# Notebook: a minibinder against a nucleotide modification associated domain-containing protein

The target is a nucleotide modification associated domain-containing protein.

Target sequence: MKFDDKLDKQVKKITDLLKFKNKSYGNSALEPANIFSQANAIDSLSARIDDKLMRIKNKGIYDATEDTVKDLIGYLLLLLMAIEERESKIKNESKTSFANSTLQI

Starting binder sequence: SSGRERIEAIVRVVREVLAEEGLGDISEDAFESLFDSHLMPNMMQGALEGRPAPPLGSPAWREAVSRDTRDVLRALRAEAQ

The two are predicted to dock like this:
Amino acid sequence: MKFDDKLDKQVKKITDLLKFKNKSYGNSALEPANIFSQANAIDSLSARIDDKLMRIKNKGIYDATEDTVKDLIGYLLLLLMAIEERESKIKNESKTSFANSTLQI
Amino acid sequence: SSGRERIEAIVRVVREVLAEEGLGDISEDAFESLFDSHLMPNMMQGALEGRPAPPLGSPAWREAVSRDTRDVLRALRAEAQ
């Protein structure tokens, strides 16, 4: 198996885990409730990332370390998405503020 | 930041639901796998799409955590079939 195929396999494992909610069976047509605000999602993800890193540091490499690494990668992807969503809102707010300032002279 | 406090509050509600579902004594490894691989990604969806959330600890917030937990458990049980 070539390098790209090995990489794609690992990425697919992570994305399949994160997309679990799209595999619901039966009556799960409901949108997941929102438990985090955008403002506190980054802080909460950071706290779990710290926990996963501390577990690797304290326990070292052992049979369950792969699961901890996969969870960590999953949280880092979610963190990147949260950062991008915050940056998108900042850009839109700056664009709106600039337009309002121009109109007011 | 109170990010750790939010995680701990969620964990308390999740463990209450697990107990009601007959899963109150699962191992710590099984709990962490459920929480990190399934519950947290599901619970983050609204924030990552820019939607607002109910206040921490409100009845609506607790119901949301409880409902999401039961939905995940239902999906996992169905997949095991």
């Amino acid at each position: 198996m070539k390098f790209d195929d090995k990489l794609d396999k690992q990425v697919k494992k992570i994305t399949d885990l994160l997309k679990f909610k799209n595999k619901s069976y039966g009556n799960s047509a409901l949108e997941p409730a929102n438990i985090f605000s955008q403002a506190n999602a980054i802080d909460s993800l950071s706290a779990r990332i710290d926990d996963k890193l501390m577990r690797i540091k304290n326990k070292g490499i052992y049979d369950a370390t792969e699961d901890t690494v996969k969870d960590l990668i999953g949280y880092l992807l979610l963190l990147l998405m949260a950062i991008e969503e915050r940056e998108s809102k900042i850009k839109n707010e700056s664009k709106t503020s600039f337009a309002n300032s121009t109109l007011q002279i | 930041s109170s990010g750790r406090e939010r995680i701990e509050a969620i964990v308390r509600v999740v463990r209450e639901v697990l107990a009601e579902e007959g899963l109150g004594d699962i191992s710590e490894d099984a709990f962490e796998s459920l929480f990190d691989s399934h519950l947290m990604p599901n619970m983050m969806q609204g924030a990552l799409e820019g939607r607002p959330a109910p206040p921490l600890g409100s009845p609506a917030w607790r119901e949301a955590v409880s409902r999401d937990t039961r939905d995940v458990l239902r999906a996992l049980r169905a997949e095991a079939q």

The structures, and every change in binding noted here, are a computational model's predictions; none of it was measured.

## Round 1: R6V

The edit replaced R6, in the binder's helix 1, with valine; the parent was the starting design. The affinity conferred by R6V was predicted to exceed that of the parent. The old arginine lay against the target's N40. V6 kept that neighbor and also reached the target's F36, while the binder's N42 came to rest on K21 of the target. A likely reason is that a small nonpolar side chain suits the aromatic F36 better than a charged one does. R6V was carried forward into the new parent.

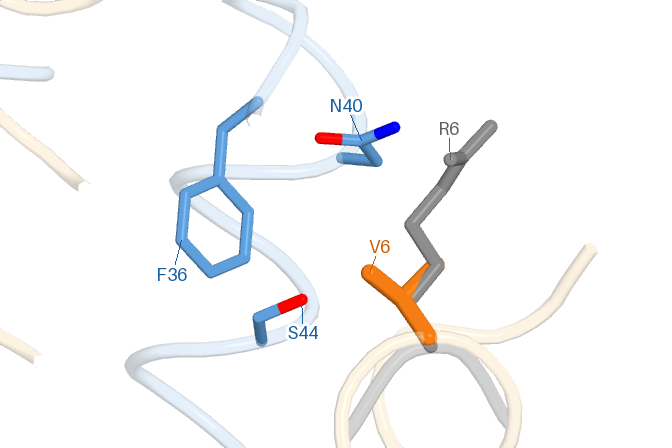
Close-up of R6V with the target's F36, N40 and S44; the old side chain is gray, the new one orange and the target's residues blue. Here and below, any dashes link polar atoms that lie close in one sampled model; a bond that most other predictions lack is treated as absent in the text.

## Round 2: D36S/H38V/D68L

Two edits fell in helix 2 (D36S, H38V) and one in helix 4 (D68L). Together they were modelled as leaving the binder about as potent as the parent. D36 had formed salt bridges with the target's R48 and K52, though it also sat near D71, a like charge. S36 replaced the salt bridges with hydrogen bonds to R48, K52 and Y75. V38 lost H38's contact with F20, and L68 gave up a salt bridge with K21 but stayed against I35. Losing both attraction and repulsion at position 36 may have helped the sum come out even. The parent stayed as it was.

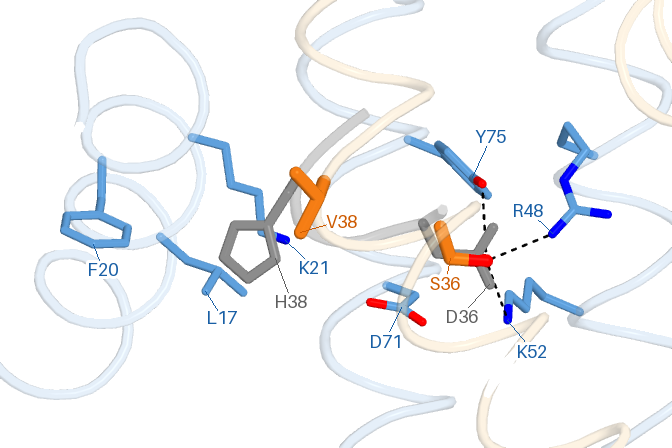
Close-up of D36S and H38V with the target's L17, F20, K21, R48, K52, D71 and Y75.

## Round 3: M40Q/L48Y/G50A

These edits changed two loop residues, M40 and G50, and L48 in helix 3. With all three, the binder's association with the target was predicted to deteriorate severely. In the parent, M40 touched the target's F36 and Y75, L48 lay against L78, M81 and A82, and the backbone of G50 hydrogen-bonded to E85. The model gave no trustworthy placement for the variant, so its new contacts can't be read. Putting polar glutamine in place of M40, among aromatic neighbors, may have contributed, but the three edits can't be separated. The parent was kept.

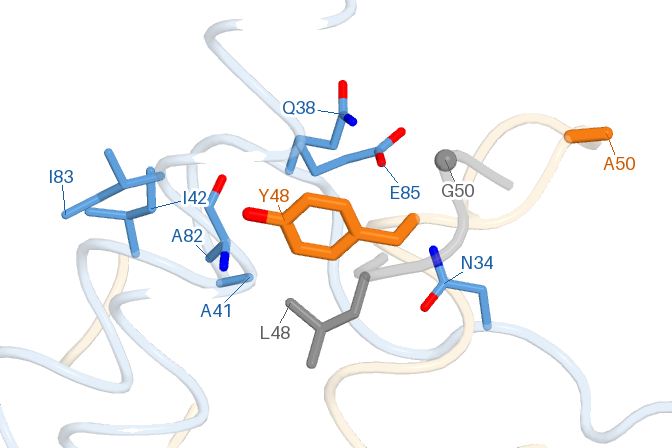
Close-up of L48Y and G50A, with the variant laid onto the earlier design's pose, and the target's N34, Q38, A41, I42, A82, I83 and E85.

## Round 4: M44A

A single edit shortened M44, in helix 3, to alanine. With it made, recognition of the target was predicted to deteriorate. M44 had nestled among the target's F36, A41 and L45; A44 only grazed F36 and L78. Elsewhere, R4 gained a hydrogen bond to the backbone of A47, but the binder's L48 lost L78 and its M43 lost F36. The simplest inference is that alanine is too small to fill the space methionine had occupied. The parent did not change.

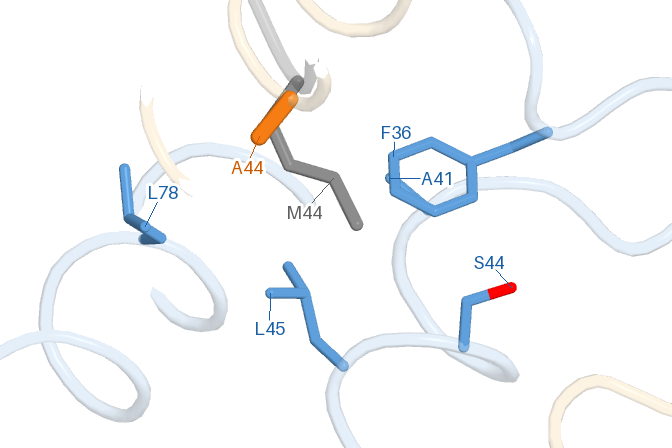
Close-up of M44A with the target's F36, A41, S44, L45 and L78.

## Round 5: H38F/P52S/W61Q/V65Y

The edits spanned helix 2 (H38F), a loop (P52S) and helix 4 (W61Q, V65Y). The affinity they conferred was predicted to trail that of the parent. On paper, little was lost. F38 kept H38's contact with the target's F20 and added L17. The backbone of S52 gained a hydrogen bond to N34. Q61 kept W61's side-chain hydrogen bond to the backbone of I35, and Y65, like V65, rested on I35. The listed contacts don't explain the decline, and nothing here isolates one edit. The parent stood.

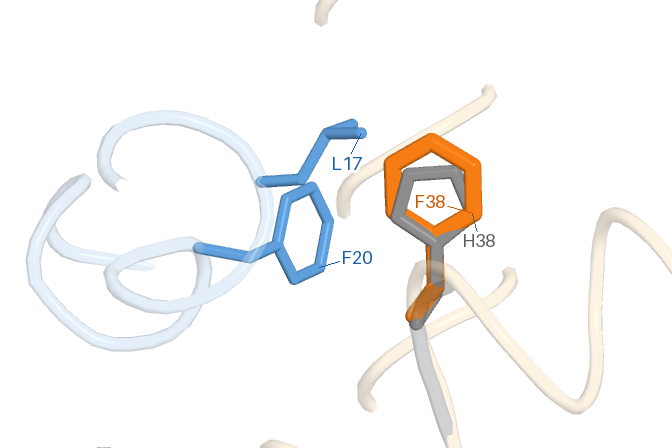
Close-up of H38F with the target's L17 and F20.

## Round 6: N42F

This edit put phenylalanine at N42, in the loop before helix 3. The binder was modelled as about equal to the parent in potency. N42 had touched the target's K21; F42 turned instead to L30 and P32. D68 gained a side-chain hydrogen bond to the backbone of A33, while G3 lost its backbone hydrogen bond to S44 and M43 lost F36. The new nonpolar contacts were probably offset by losses elsewhere. The parent was retained, with N42 in place.

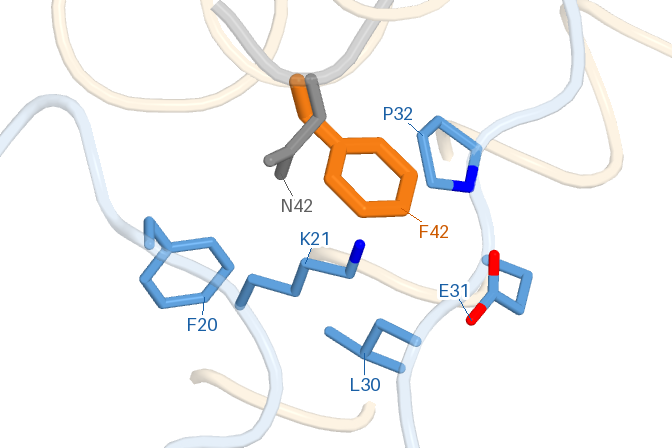
Close-up of N42F with the target's F20, K21, L30, E31 and P32.

## Round 7: N42Q/M44E/L76W

One edit was in the loop (N42Q), one in helix 3 (M44E) and one in helix 4 (L76W). With them, association with the target was predicted to worsen greatly. Q42 exchanged K21 for Y25 on the target. E44 still met F36 and L45 but lost A41. W76 had no lasting contact, where L76 had touched F20; H38 and A75 lost F20 as well. A negative charge among the nonpolar neighbors of position 44 is a plausible part of the cost, though the round can't single it out. The parent was unchanged.

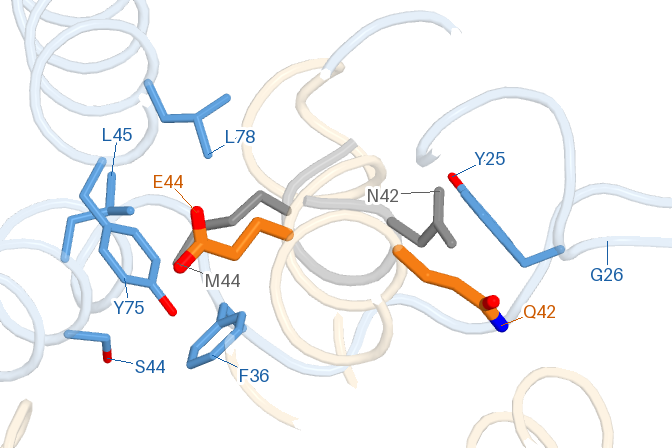
Close-up of M44E and N42Q with the target's Y25, G26, F36, S44, L45, Y75 and L78.

## Round 8: I10E/E32D/S37P/L48F

These edits touched helix 1 (I10E), helix 2 (E32D, S37P) and helix 3 (L48F). With all four made, recognition of the target was predicted to deteriorate greatly. E10 kept I10's contact with the target's I35 but lost F36. D32 preserved the salt bridge with R55. P37 gave up S37's hydrogen bond to D71 and its contact with L17. F48 held all three of L48's neighbors: L78, M81 and A82. A charged side chain replacing isoleucine beside I35 may have hurt, but the blame can't be divided. The parent remained.

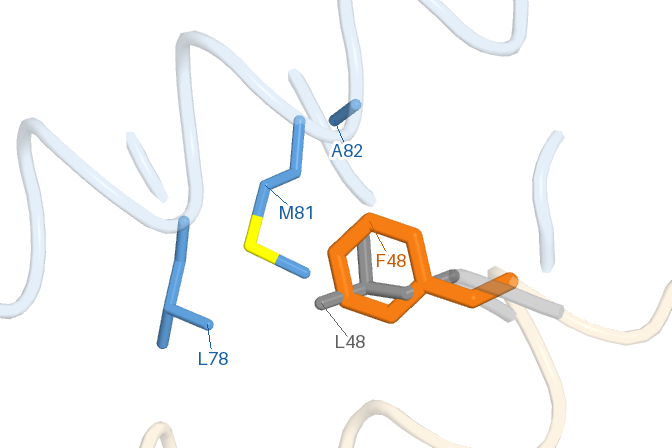
Close-up of L48F with the target's L78, M81 and A82.

## Round 9: R51K

The edit exchanged one positively charged loop residue, R51, for another. The affinity conferred by R51K was predicted to be about equal to that of the parent. The binder's backbone at position 51 hydrogen-bonded to the target's N34 before and after, and Q45 gained a contact with K21. The likely reason for the small effect is that the charge was conserved and the recorded contact came from the backbone, not the side chain. R51 stayed in the parent.

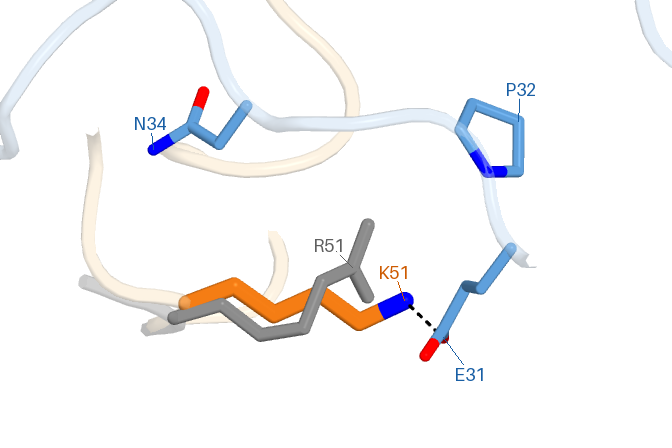
Close-up of R51K with the target's E31, P32 and N34.

## Round 10: D36E/G46D/A47Y/D68I

The edits sat in helix 2 (D36E), helix 3 (G46D, A47Y) and helix 4 (D68I). Together they were modelled as making the binder far less potent than the parent. In the parent, D36 bridged the target's R48 and K52, A47 touched F36 and hydrogen-bonded through its backbone to N34, and D68 paired with K21. The variant's pose was too uncertain to show what replaced these contacts. Tyrosine is much bulkier than alanine, so crowding at position 47 is possible, but unproven. The parent was kept.

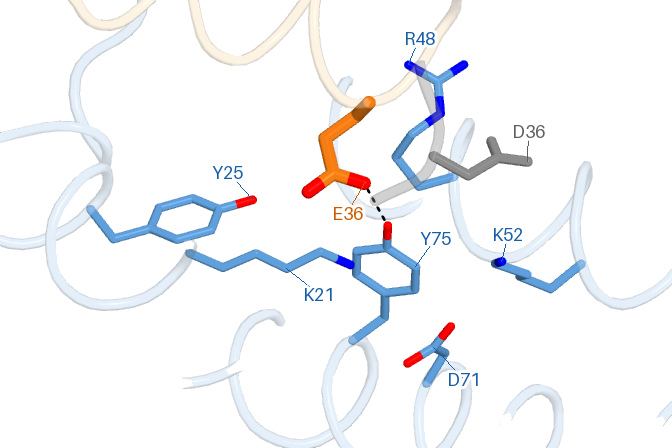
Close-up of D36E with the target's K21, Y25, R48, K52, D71 and Y75.

## Round 11: Q45L

This edit made Q45, in helix 3, a leucine. With it, the binder's association with the target was predicted to weaken. Q45 had only brushed the target's N22 and P32, whereas L45 settled against K21. M40 gained S44 and L45, and N42 gained Y25, but L48 lost L78. More contact did not mean better predicted binding; a nonpolar leucine may be a poor partner for charged K21. The parent kept Q45.

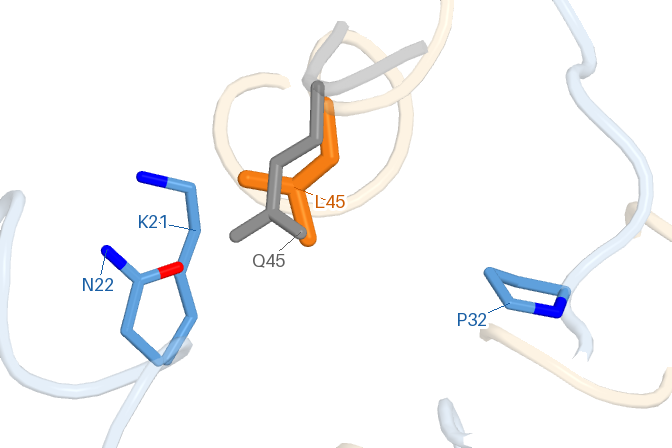
Close-up of Q45L with the target's K21, N22 and P32.

## Round 12: V65R

The edit placed arginine at V65, in helix 4. With it made, recognition of the target was predicted to deteriorate greatly. Both side chains lay against the target's I35, so the local contact survived in name. Elsewhere, N42 lost K21, M43 lost F36 and A75 lost F20. The probable cost is setting a large, charged group where a small nonpolar one had met isoleucine. The parent stayed as it was.

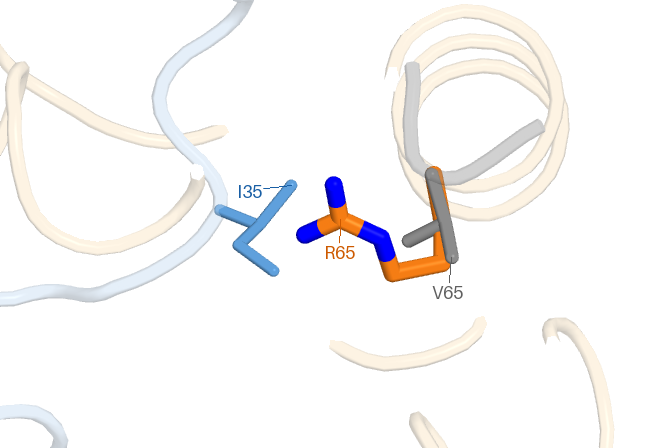
Close-up of V65R with the target's I35.

## Round 13: I10V/S37R/G46A/D68H

The edits covered helix 1 (I10V), helix 2 (S37R), helix 3 (G46A) and helix 4 (D68H). The affinity they conferred was predicted to exceed that of the parent. V10 kept F36 but lost I35. R37 formed salt bridges with the target's D67 and D71, where S37 had made one hydrogen bond to D71. A46 gained contact with N34. H68 gave up D68's salt bridge with K21 and moved onto A33. The opposite charges at position 37 offer a plausible reason, though the four edits were never separated. All four joined R6V in the new parent.

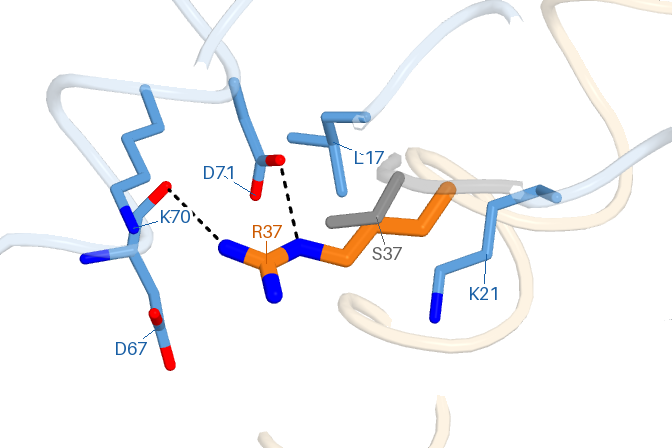
Close-up of S37R with the target's L17, K21, D67, K70 and D71.

## Round 14: N42Q/Q45E/W61F

This round combined a loop edit (N42Q) with one in helix 3 (Q45E) and one in helix 4 (W61F). The binder was modelled as roughly as potent as the parent. Q42 reached the target's F20 and K21, and E45 formed a salt bridge with K21. F61, however, lost W61's side-chain hydrogen bond to the backbone of I35 and only skimmed that residue. The added charge pairing may have balanced the weaker contact at position 61. None of the three was carried forward.

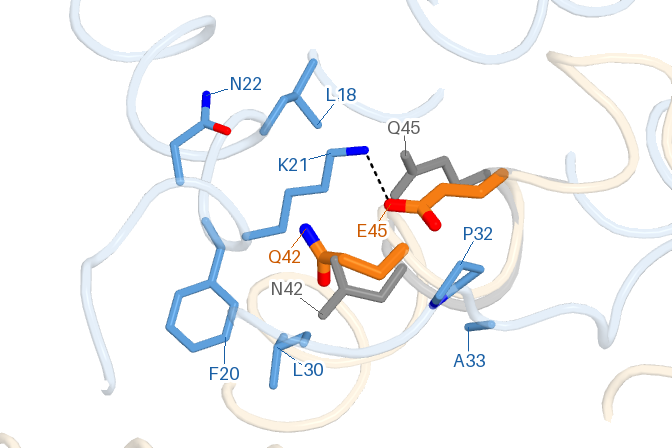
Close-up of N42Q and Q45E with the target's L18, F20, K21, N22, L30, P32 and A33.

## Round 15: M44A

The alanine edit at M44 was repeated, now on the newer parent. With it, association with the target was again predicted to deteriorate. M44 had been in firm contact with F36, A41 and L45; A44 made only marginal contact with F36, L45 and L78. M43 also lost its backbone-to-backbone hydrogen bond with F36. The same inference fits as before: alanine leaves too much space unfilled. M44 remained in the parent.

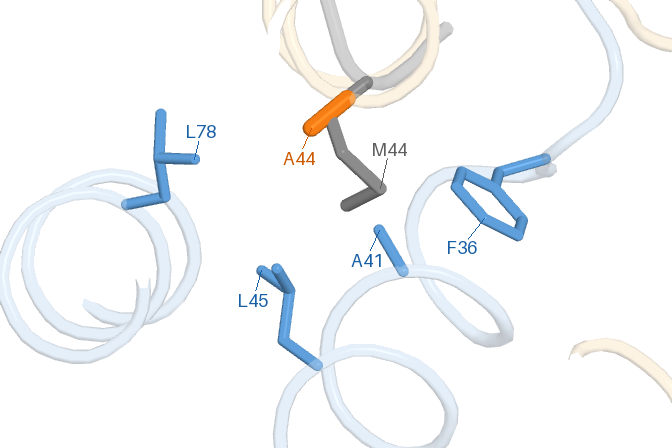
Close-up of M44A with the target's F36, A41, L45 and L78.

## Round 16: E32D/M44L/A47V/L48M

One edit was in helix 2 (E32D) and three were in helix 3 (M44L, A47V, L48M). With all four made, recognition of the target was predicted to deteriorate. D32 kept E32's salt bridges with R48 and K52 and added R55. V47 gained Q38 and A41. Against that, L44 lost A41, M48 lost L78, and the backbone hydrogen bonds from M43 to F36 and from G50 to E85 disappeared. Slight changes in side-chain shape may have disturbed a close fit, but no single edit can be blamed. The parent held.

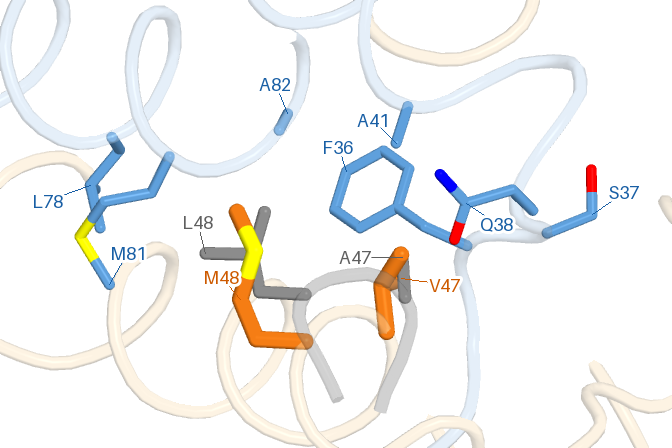
Close-up of A47V and L48M with the target's F36, S37, Q38, A41, L78, M81 and A82.

## Round 17: S33A/N42F/S66R

The edits were in helix 2 (S33A), the loop (N42F) and helix 4 (S66R). The affinity they conferred was predicted to exceed that of the parent. Positions 33 and 66 had no steady target contact before or after. N42 had only skimmed the target; F42 settled among L18, K21, N22 and Y25, and its backbone hydrogen-bonded to N27. E32 lost its salt bridge with K52, while D29 gained one with K59. The aromatic ring's larger nonpolar surface is a plausible reason, but N42F alone had been neutral on an earlier parent, so the credit stays shared. All three edits were carried forward.

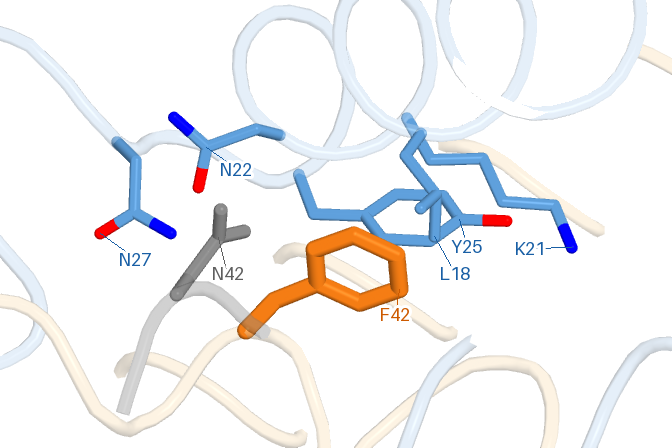
Close-up of N42F with the target's L18, K21, N22, Y25 and N27.

## The final design

The best design overall was the one from this last round, carrying R6V, I10V, S33A, S37R, N42F, G46A, S66R and D68H. Its binding was predicted to be far better than that of the starting design.

Final binder sequence: SSGREVIEAVVRVVREVLAEEGLGDISEDAFEALFDRHLMPFMMQAALEGRPAPPLGSPAWREAVRRHTRDVLRALRAEAQ

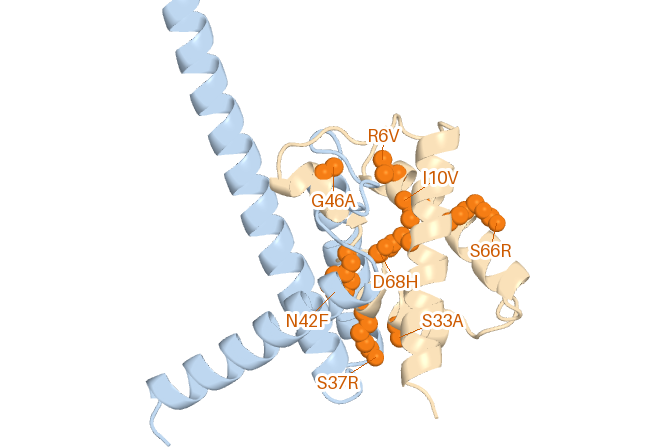
The whole final complex, with the target pale blue, the binder pale orange, and the side chains that differ from the start shown as orange spheres.

## What this target wants from a binder

The predictions favor a nonpolar core around the target's I35, F36 and L45. Position 44 has the clearest evidence: methionine was preferred to alanine on two parents, and the sets containing glutamate or leucine there also lost. Valine at position 6 was favored on its own. At position 65, valine suited I35 and arginine was strongly disfavored. Valine at position 10 appeared in a winning set and glutamate in a losing one, which hints at the same rule.

Position 48 faces L78, M81 and A82. Leucine is the cautious choice there, since every set that replaced it lost, though never as a lone edit.

Charge matters around this core. Acidic residues at binder positions 32 and 36 face the target's basic R48 and K52, yet a set with serine at 36 held even, so that acid may not be essential. Arginine at 37 faces acidic D67 and D71 and came with a gain, while proline there came with a large loss. At 51, lysine served as well as arginine.

Near the target's L18, K21, N22 and Y25, phenylalanine at position 42 looks promising, but its benefit seems to depend on the surrounding design. Leucine at position 45 is best avoided.

The broad lesson is to match character before counting contacts: the predictions favor well-fitted nonpolar side chains in the core, opposite charges around it, and no charge pushed against I35.